Mutating an antibody Fv against a bleomycin resistance protein

The starting design was an antibody Fv modelled across two helical stretches of a bleomycin resistance protein from Rhodobacterales.

Target: MGTGRPPEPWAMLMTELMVSDFPRSLAFWTGPLGFSVAFERPGQDFACLSRPEGAQVMIYQRDGDWETGPMEPPYGRGAIVQVYVSDVEQVHRAVLASGVTPYVELREKWRDWGDRLGGQREFLVQDPDGYLVMVAQRLGERPLP

Starting Fv: VH: QVQLQQSDAELVKPGASVKISCKASGYTFTKHYMHWAKQKPEQGLEWIGYIIPAIGLTKYNEKFKGKATLTADKSSSTAYMQLNSLTSEDSAVYFCKRFPFDHWGQGTTLTVSS VL: DIQMTQSPASLSVSVGETVTITCRASENINDALAWYQQKQGKSPQLLVYAADYLADGVPSRFSGSGSGTQYSLKINSLQSEDFGSYYCQHRSFDGETFGGGTRLEIK

Predicted starting complex, target first:
């Protein structure tokens, strides 16, 4: 098979996450978080994952390459992968039903965008390596107080 | 309507193999796990393993490695469990179930009779 | 592997009573605990997930509680349709372990 490519349309920013146990991470991202496998590379522990809303992320097995420093869990310290979904409550129920405890429970947040408040309903969860994922659904805007 | 239709009960001889099917409808087969569980009469439930149908990835309870083999056919939306080298200890009801939002098949009774 | 110890193994009770079934995990399972009901001859049905979330369509007389290694299922004002077997389960995206079960019978 070919080189393995993101689905069309390509995400203009693609995050590729090193995972310590590819089957376990694949189970987490395609189960609780509801991603589908968009493509994989035959003979490699790699997958490109996608959601219908357009989010895309790649995961690959740690194999000694691409380590820019010591890889101690939790991975991805200080980074947040933010995934916008059409129904955050459905994803939250799937996460709970999968036996995964959120890092931050489902909440509504309104943040100052300078000229308006922007709202979203969100929760945060860690993947098996500790990558922090924010799953969010937009709630629109409202005037500043 | 989510539905999981399992194949009919089986009566087999010791040493044989059997393949139990679980046909899914009413949802996207490749977006969920399929789990399998065993229940002997008057006993509790045991988890056997799961398959991720989209890519054929499996995980087994150590107790069932070598006994059970899980496969899936995406084109027919059907999961399969093959049980090998059957003994009377394999006589049980076997369930498929969708995960994480549960729907259970009706169960397939396997009787291994000498 | 995580072991689930469920008690009691059986219980004889009357309609209208309140019942508590307990489940102990061999290690902290962070609320990854489900409860199932199974009536004779039927497939199991999910009652509770994440320790205390009621599954859709489950009557409010059922409730789950607990944390860490100790979990309970409570049935208030037992109804005749509640008799059967109950199982706890460590429920995870990465595998499952069932408890030994509790048979709930009419006194």
């Amino acid at each position: 098979m070919g080189t393995g490519r993101p689905p069309e349309p390509w995400a203009m920013l693609m995050t590729e996450l090193m995972v310590s146990d590819f089957p376990r991470s694949l189970a987490f991202w395609t189960g609780p978080l509801g991603f589908s496998v968009a493509f994989e590379r035959p003979g490699q522990d790699f997958a490109c994952l996608s959601r219908p809303e357009g989010a895309q992320v790649m995961i690959y097995q740690r194999d000694g390459d691409w380590e820019t420093g010591p890889m101690e869990p939790p991975y991805g310290r200080g980074a947040i992968v933010q995934v916008y979904v059409s129904d955050v409550e459905q994803v939250h129920r799937a996460v709970l039903a999968s036996g995964v405890t959120p890092y931050v429970e489902l909440r509504e947040k309104w943040r100052d965008w300078g000229d308006r408040l922007g709202g979203q309903r969100e929760f945060l969860v860690q993947d098996p390596d500790g990558y922090l994922v924010m799953v969010a659904q937009r709630l629109g805007e409202r005037p500043l107080p | 309507q989510v539905q999981l239709q399992q194949s009919d009960a089986e009566l087999v001889k010791p040493g044989a193999s059997v393949k139990i099917s679980c046909k899914a409808s009413g949802y996207t087969f490749t977006k969920h796990y399929m789990h399998w569980a065993k229940q002997k009469p008057e006993q509790g439930l045991e988890w056997i393993g799961y398959i991720i149908p989209a890519i054929g990835l499996t995980k087994y309870n150590e107790k069932f490695k070598g006994k059970a083999t899980l496969t899936a056919d995406k084109s027919s939306s059907t999961a399969y469990m093959q049980l090998n080298s059957l003994t009377s200890e394999d006589s049980a009801v076997y369930f498929c179930k969708r995960f994480p939002f549960d729907h259970w098949g009706q169960g397939t009774t396997l009787t291994v009779s000498s | 592997d995580i072991q689930m110890t469920q008690s009691p193994a059986s219980l004889s009770v009357s309609v209208g009573e309140t019942v508590t079934i307990t489940c102990r995990a061999s290690e902290n399972i962070n609320d990854a605990l489900a409860w199932y009901q199974q009536k004779q001859g039927k497939s199991p049905q999910l009652l509770v997930y994440a320790a205390d979330y009621l599954a859709d369509g489950v009557p409010s007389r059922f409730s789950g509680s607990g944390s860490g290694t100790q979990y309970s299922l409570k049935i208030n004002s037992l109804q005749s349709e509640d008799f059967g077997s109950y199982y706890c389960q460590h429920r995870s995206f990465d595998g499952e372990t069932f408890g030994g079960g509790t048979r709930l019978e009419i006194k």

H: and L: mark the heavy and light chains, each numbered sequentially, and unprefixed residues belong to the target. Every structure and binding effect here came from a prediction model, with nothing measured.

H:Y33 and CDR-H2 lay along the helix around A27, while CDR-H3 and much of the light chain covered R93 to T101. L:F93 reached between the two stretches, and L:D94 formed a salt bridge with R24. Each mutant was compared with the parent sequence, meaning the best design up to that point.

H:Y33->Q, in CDR-H1, improved predicted binding and became the parent sequence. Tyrosine had touched A27 and G31 and hydrogen-bonded to the A27 backbone, whereas glutamine only grazed A27, so the contacts did not explain the gain.

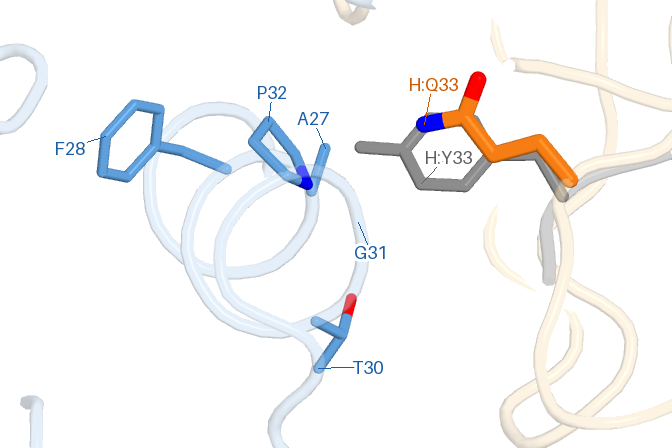
H:Y33->Q near A27 and G31, with the old side chain gray, the new one orange and target residues blue. These views use one predicted model apiece and draw its polar contacts as dashes; the text counts only contacts that most of the models share.

With H:L57->S and L:F93->H, computed binding went down. Serine in CDR-H2 still touched P23, but histidine in CDR-L3 lost phenylalanine's contacts with A27, P32 and V100 and its backbone hydrogen bond to S98. A polar ring may have suited this greasy pocket poorly, though neither mutation was tested alone.

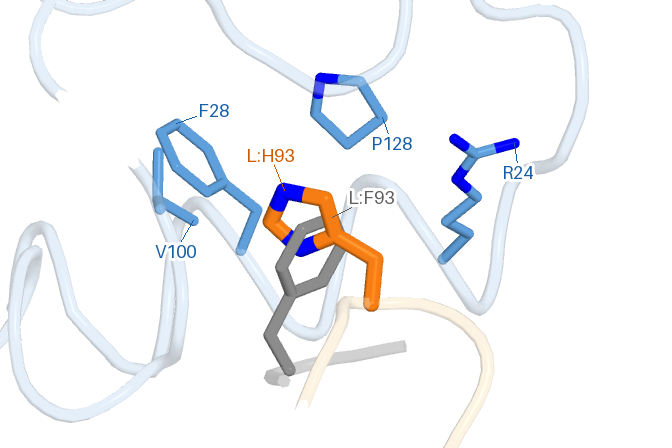
L:F93->H near R24, F28, V100 and P128, with the old binder laid onto the new pose.

L:F93->Y left predicted binding essentially unchanged and was not kept. Tyrosine preserved all of phenylalanine's contacts and also touched P128, so the pocket apparently had room for a hydroxyl without rewarding it.

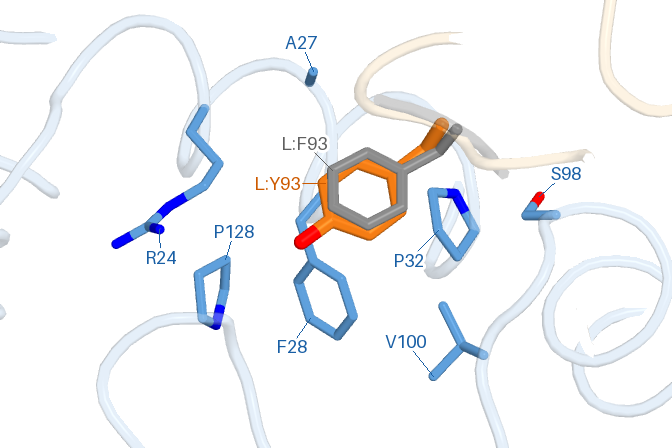
L:F93->Y among R24, A27, F28, P32, S98, V100 and P128.

H:I55->M, in CDR-H2, made no real difference to computed binding. The longer, flexible methionine added F22 and E40 to isoleucine's contacts with L26 and V37, but the wider reach earned it no place in the parent sequence.

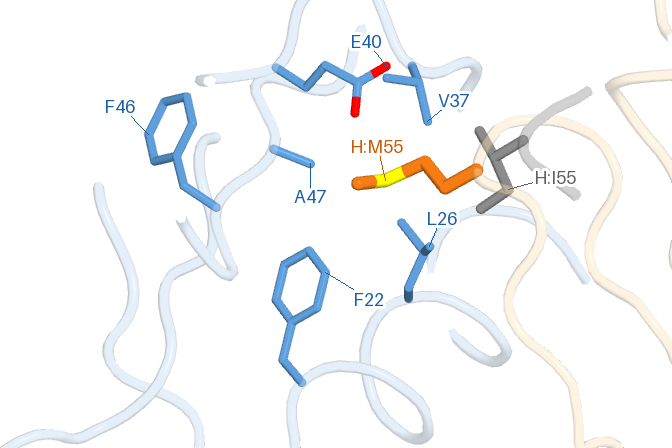
H:I55->M beside F22, L26, V37 and E40.

Pairing H:L57->F with L:N30->V reduced predicted binding. Phenylalanine traded P23 for F22 and L26, while valine in CDR-L1 kept the backbone hydrogen bond to T101 and leaned against that residue. The contacts showed no clear cause, and the two effects could not be separated.

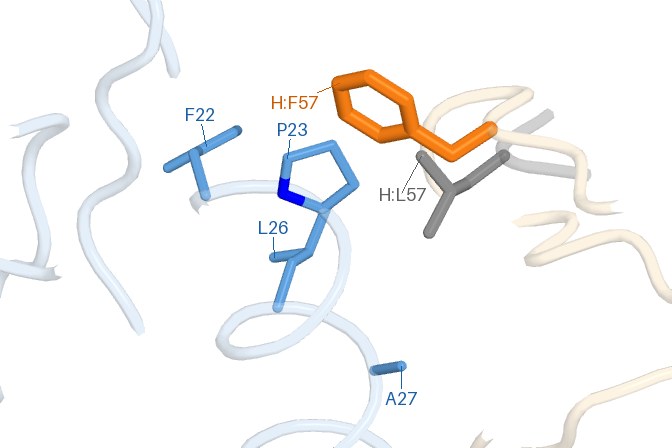
H:L57->F near F22, P23, L26 and A27.

After L:F93->K, computed binding fell sharply, and the model could no longer place the Fv with confidence. Replacing the ring that had rested among F28, P32 and V100 with a positive charge, close to R24, was probably very costly.

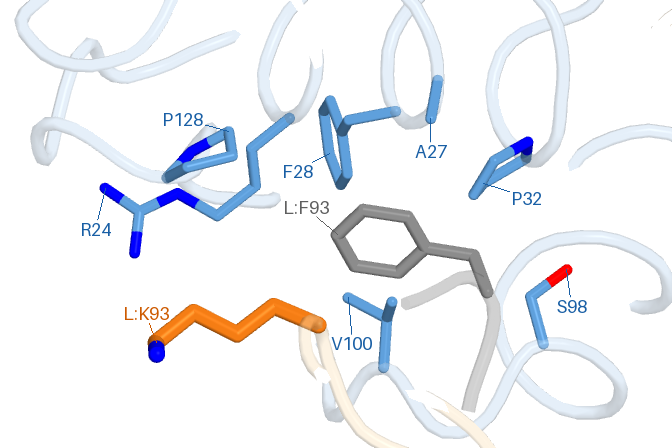
L:F93->K near R24, F28, P32 and V100, with the mutant laid onto the earlier design's pose.

H:L57->V together with L:F93->Y gave about the same predicted binding, so the parent sequence stood. Valine touched L26 as well as P23, tyrosine again preserved the pocket contacts, and H:Q33 picked up a hydrogen bond to the A27 backbone. Both substitutions seemed simply to be tolerated.

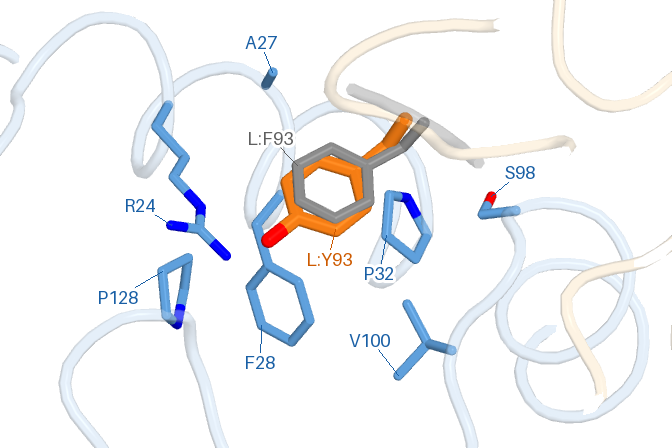
L:F93->Y with R24, A27, F28, P32, S98, V100 and P128.

For H:Q33->H plus H:L57->V, computed binding went up, and both were carried forward. Where glutamine had hardly reached the target, histidine lay against A27, T30 and G31 and hydrogen-bonded to T30 and the G31 backbone. Valine again touched P23 and L26. Its presence in the preceding neutral pair made histidine the likelier contributor, although this mutant did not isolate it.

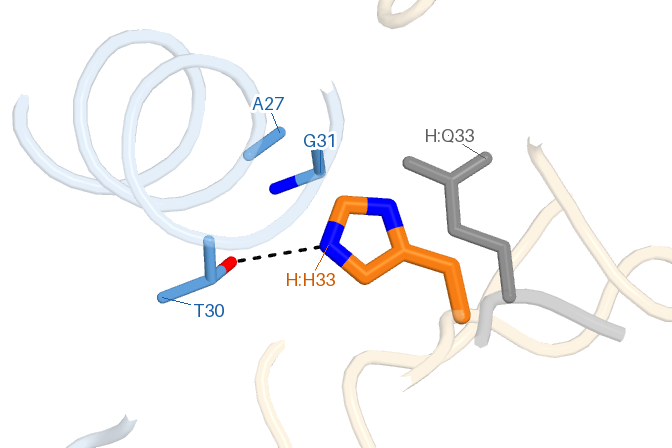
H:Q33->H beside A27, T30 and G31.

Combining L:F93->Y with L:D94->N greatly reduced predicted binding. Neither residue held a stable contact, so the pocket interactions and the R24 salt bridge both disappeared. Tyrosine had been harmless earlier, which cast suspicion on asparagine or on the combination.

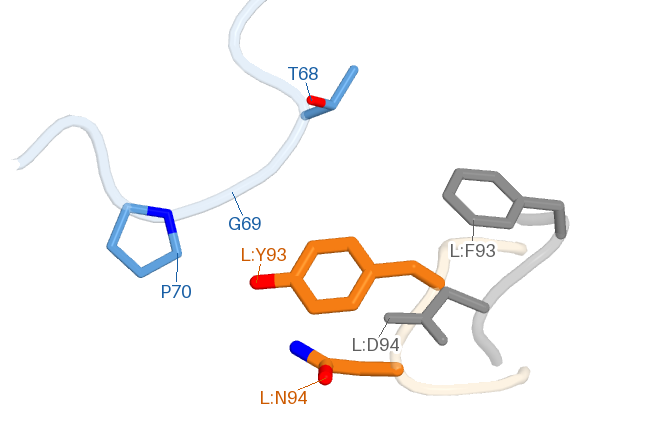
L:F93->Y and L:D94->N with T68, G69 and P70, the old binder laid onto the new pose.

Predicted binding held roughly steady with L:F93->L, which was not adopted. Leucine lost R24, P128 and the S98 hydrogen bond but still met A27, F28, P32 and V100. This suggested that hydrophobic filling mattered more than aromaticity.

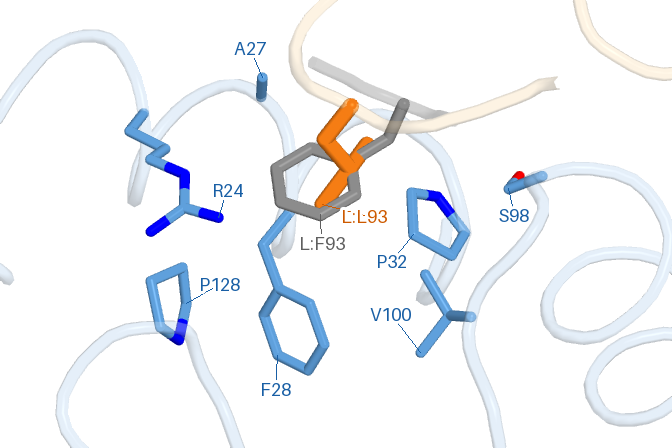
L:F93->L among A27, F28, P32 and V100.

A mutant carrying H:I55->M, L:S92->D, L:F93->Y and L:D94->L raised computed binding and became the parent sequence. Methionine added F22, aspartate settled against G99 where serine had only brushed it, and tyrosine kept the core of the pocket and the S98 hydrogen bond. Leucine touched R24 without a salt bridge, so losing that charge pair was probably not the whole story with asparagine. Methionine and tyrosine had each been neutral alone, hinting at positions L:92 and L:94, but no single mutation could be credited.

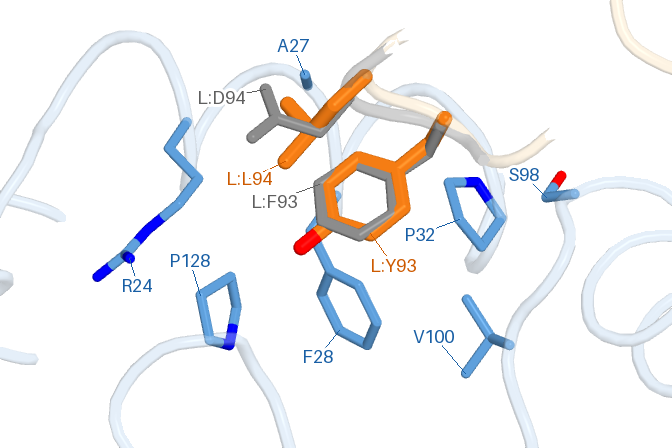
L:F93->Y and L:D94->L near R24, A27, F28, P32 and V100.

In CDR-L2, L:A50->L with L:Y53->K lowered predicted binding. Both positions still touched L96, and leucine added G99, but H:P100 and H:F101 lost A97. Extra bulk may have nudged CDR-H3 away, or lysine may have covered the hydrophobic L96 less well than an aromatic ring.

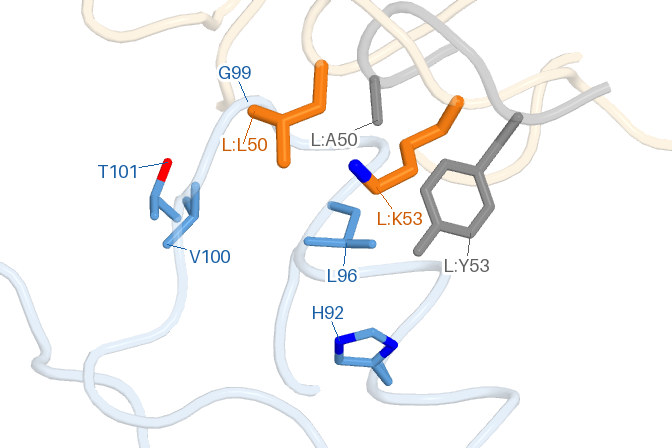
L:A50->L and L:Y53->K near L96 and G99.

Computed binding dropped with H:H33->N. Asparagine made only glancing contact with A27 and T30, and both of histidine's hydrogen bonds were gone. Polarity alone seemed insufficient, with the ring's reach and shape probably needed to make those bonds.

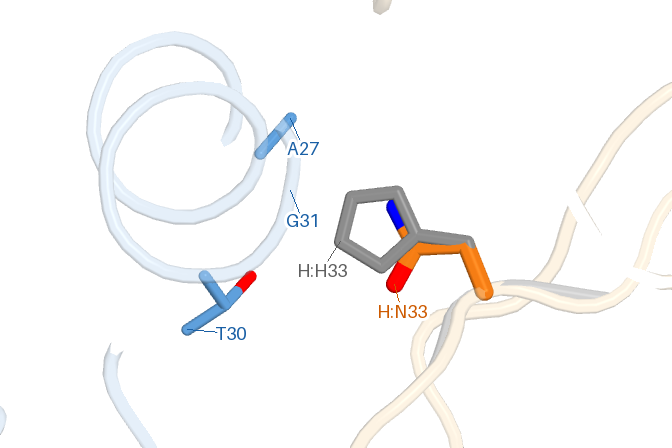
H:H33->N beside A27, T30 and G31.

H:H33->I and H:Y50->L together caused a large reduction in predicted binding. Isoleucine still touched A27 and G31 but had no side-chain group for hydrogen bonding, and leucine in CDR-H2 lost tyrosine's faint contact with A27. The missing bonds plausibly mattered, though removing the tyrosine could also have disturbed the Fv's own packing.

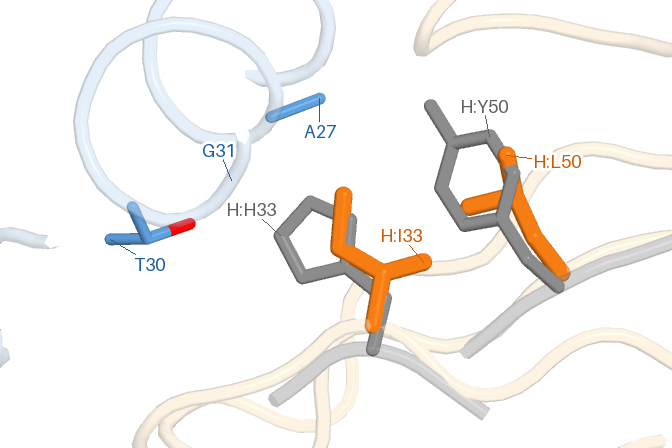
H:H33->I and H:Y50->L near A27, T30 and G31.

With L:L94->W, computed binding stayed about level, and leucine was retained. Tryptophan spread from R24 onto P23 and A27, and L:Y93 gained a hydrogen bond to R24. The position evidently accepted a larger hydrophobic group without profiting from it.

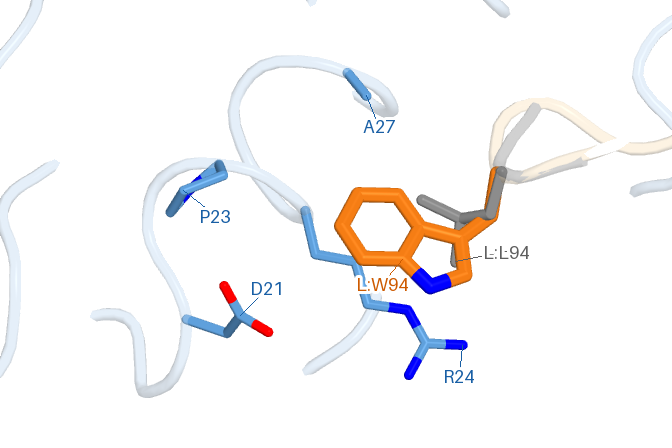
L:L94->W near P23, R24 and A27.

H:M55->D sent predicted binding down. Of methionine's partners F22, L26, V37 and E40, aspartate stayed against only L26, and it brought a negative charge close to E40. Lost hydrophobic cover and charge repulsion were both likely contributors.

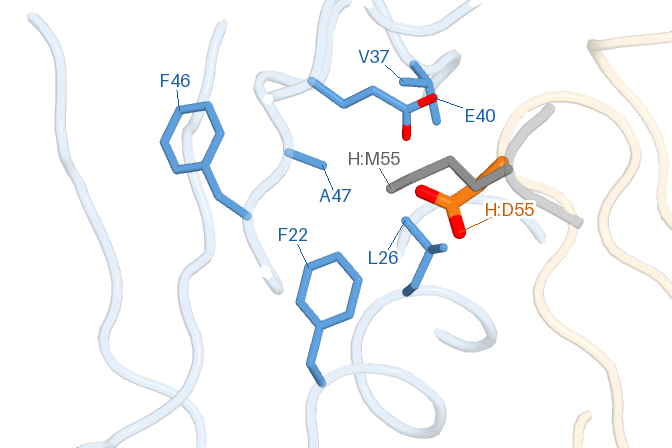
H:M55->D near F22, L26, V37 and E40.

Predicted binding was reduced by H:P100->Q in CDR-H3 combined with the framework mutation L:Y49->R. Glutamine gave up proline's contacts with A97 and S98 and hydrogen-bonded to the G31 backbone, which H:H33 no longer did. Arginine kept neither of tyrosine's contacts, R93 and A97, perhaps because R93 repelled it. New polar links elsewhere, including a salt bridge from H:K74 to E40, did not make up the loss.

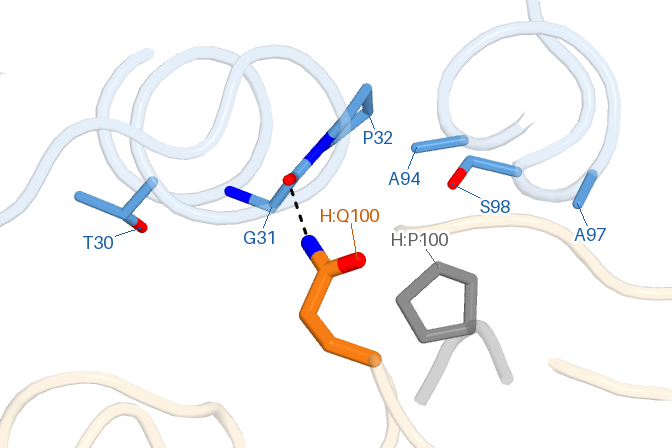
H:P100->Q near G31, A97 and S98.

The best design overall was therefore the parent sequence established by the quadruple mutant. It differed from the start by H:Y33->H, H:I55->M, H:L57->V, L:S92->D, L:F93->Y and L:D94->L, with much better predicted binding and a confidently modelled interface.

Final Fv: VH: QVQLQQSDAELVKPGASVKISCKASGYTFTKHHMHWAKQKPEQGLEWIGYIIPAMGVTKYNEKFKGKATLTADKSSSTAYMQLNSLTSEDSAVYFCKRFPFDHWGQGTTLTVSS VL: DIQMTQSPASLSVSVGETVTITCRASENINDALAWYQQKQGKSPQLLVYAADYLADGVPSRFSGSGSGTQYSLKINSLQSEDFGSYYCQHRDYLGETFGGGTRLEIK

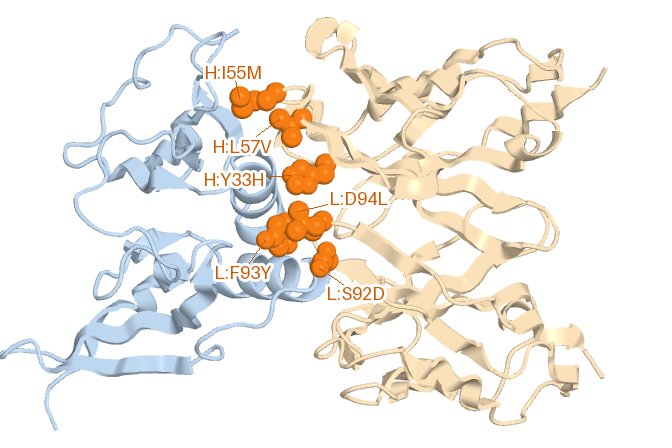
The whole final complex, with the target pale blue, the binder pale orange and side chains that differ from the start as orange spheres.

For this target, the predictions favored a mostly hydrophobic interface with a few well-placed hydrogen bonds. L:93 needed to fill the F28, P32 and V100 pocket, which phenylalanine, tyrosine and leucine did about equally well. H:33 did best as histidine, bonding to T30 and G31. H:55 suited methionine or isoleucine over L26 and V37, with valine or leucine nearby at H:57. Leucine or tryptophan at L:94 could replace the R24 salt bridge, at least alongside L:D92 and L:Y93.

The predictions argued against lysine at L:93, aspartate at H:55 and asparagine at H:33. More tentatively, since these mutations came in pairs, they favored avoiding histidine at L:93, asparagine at L:94, isoleucine at H:33, and serine or phenylalanine at H:57. With the same caution, they favored keeping H:Y50 and leaving H:P100, L:Y49, L:A50 and L:Y53 in place over the helix from R93 to S98.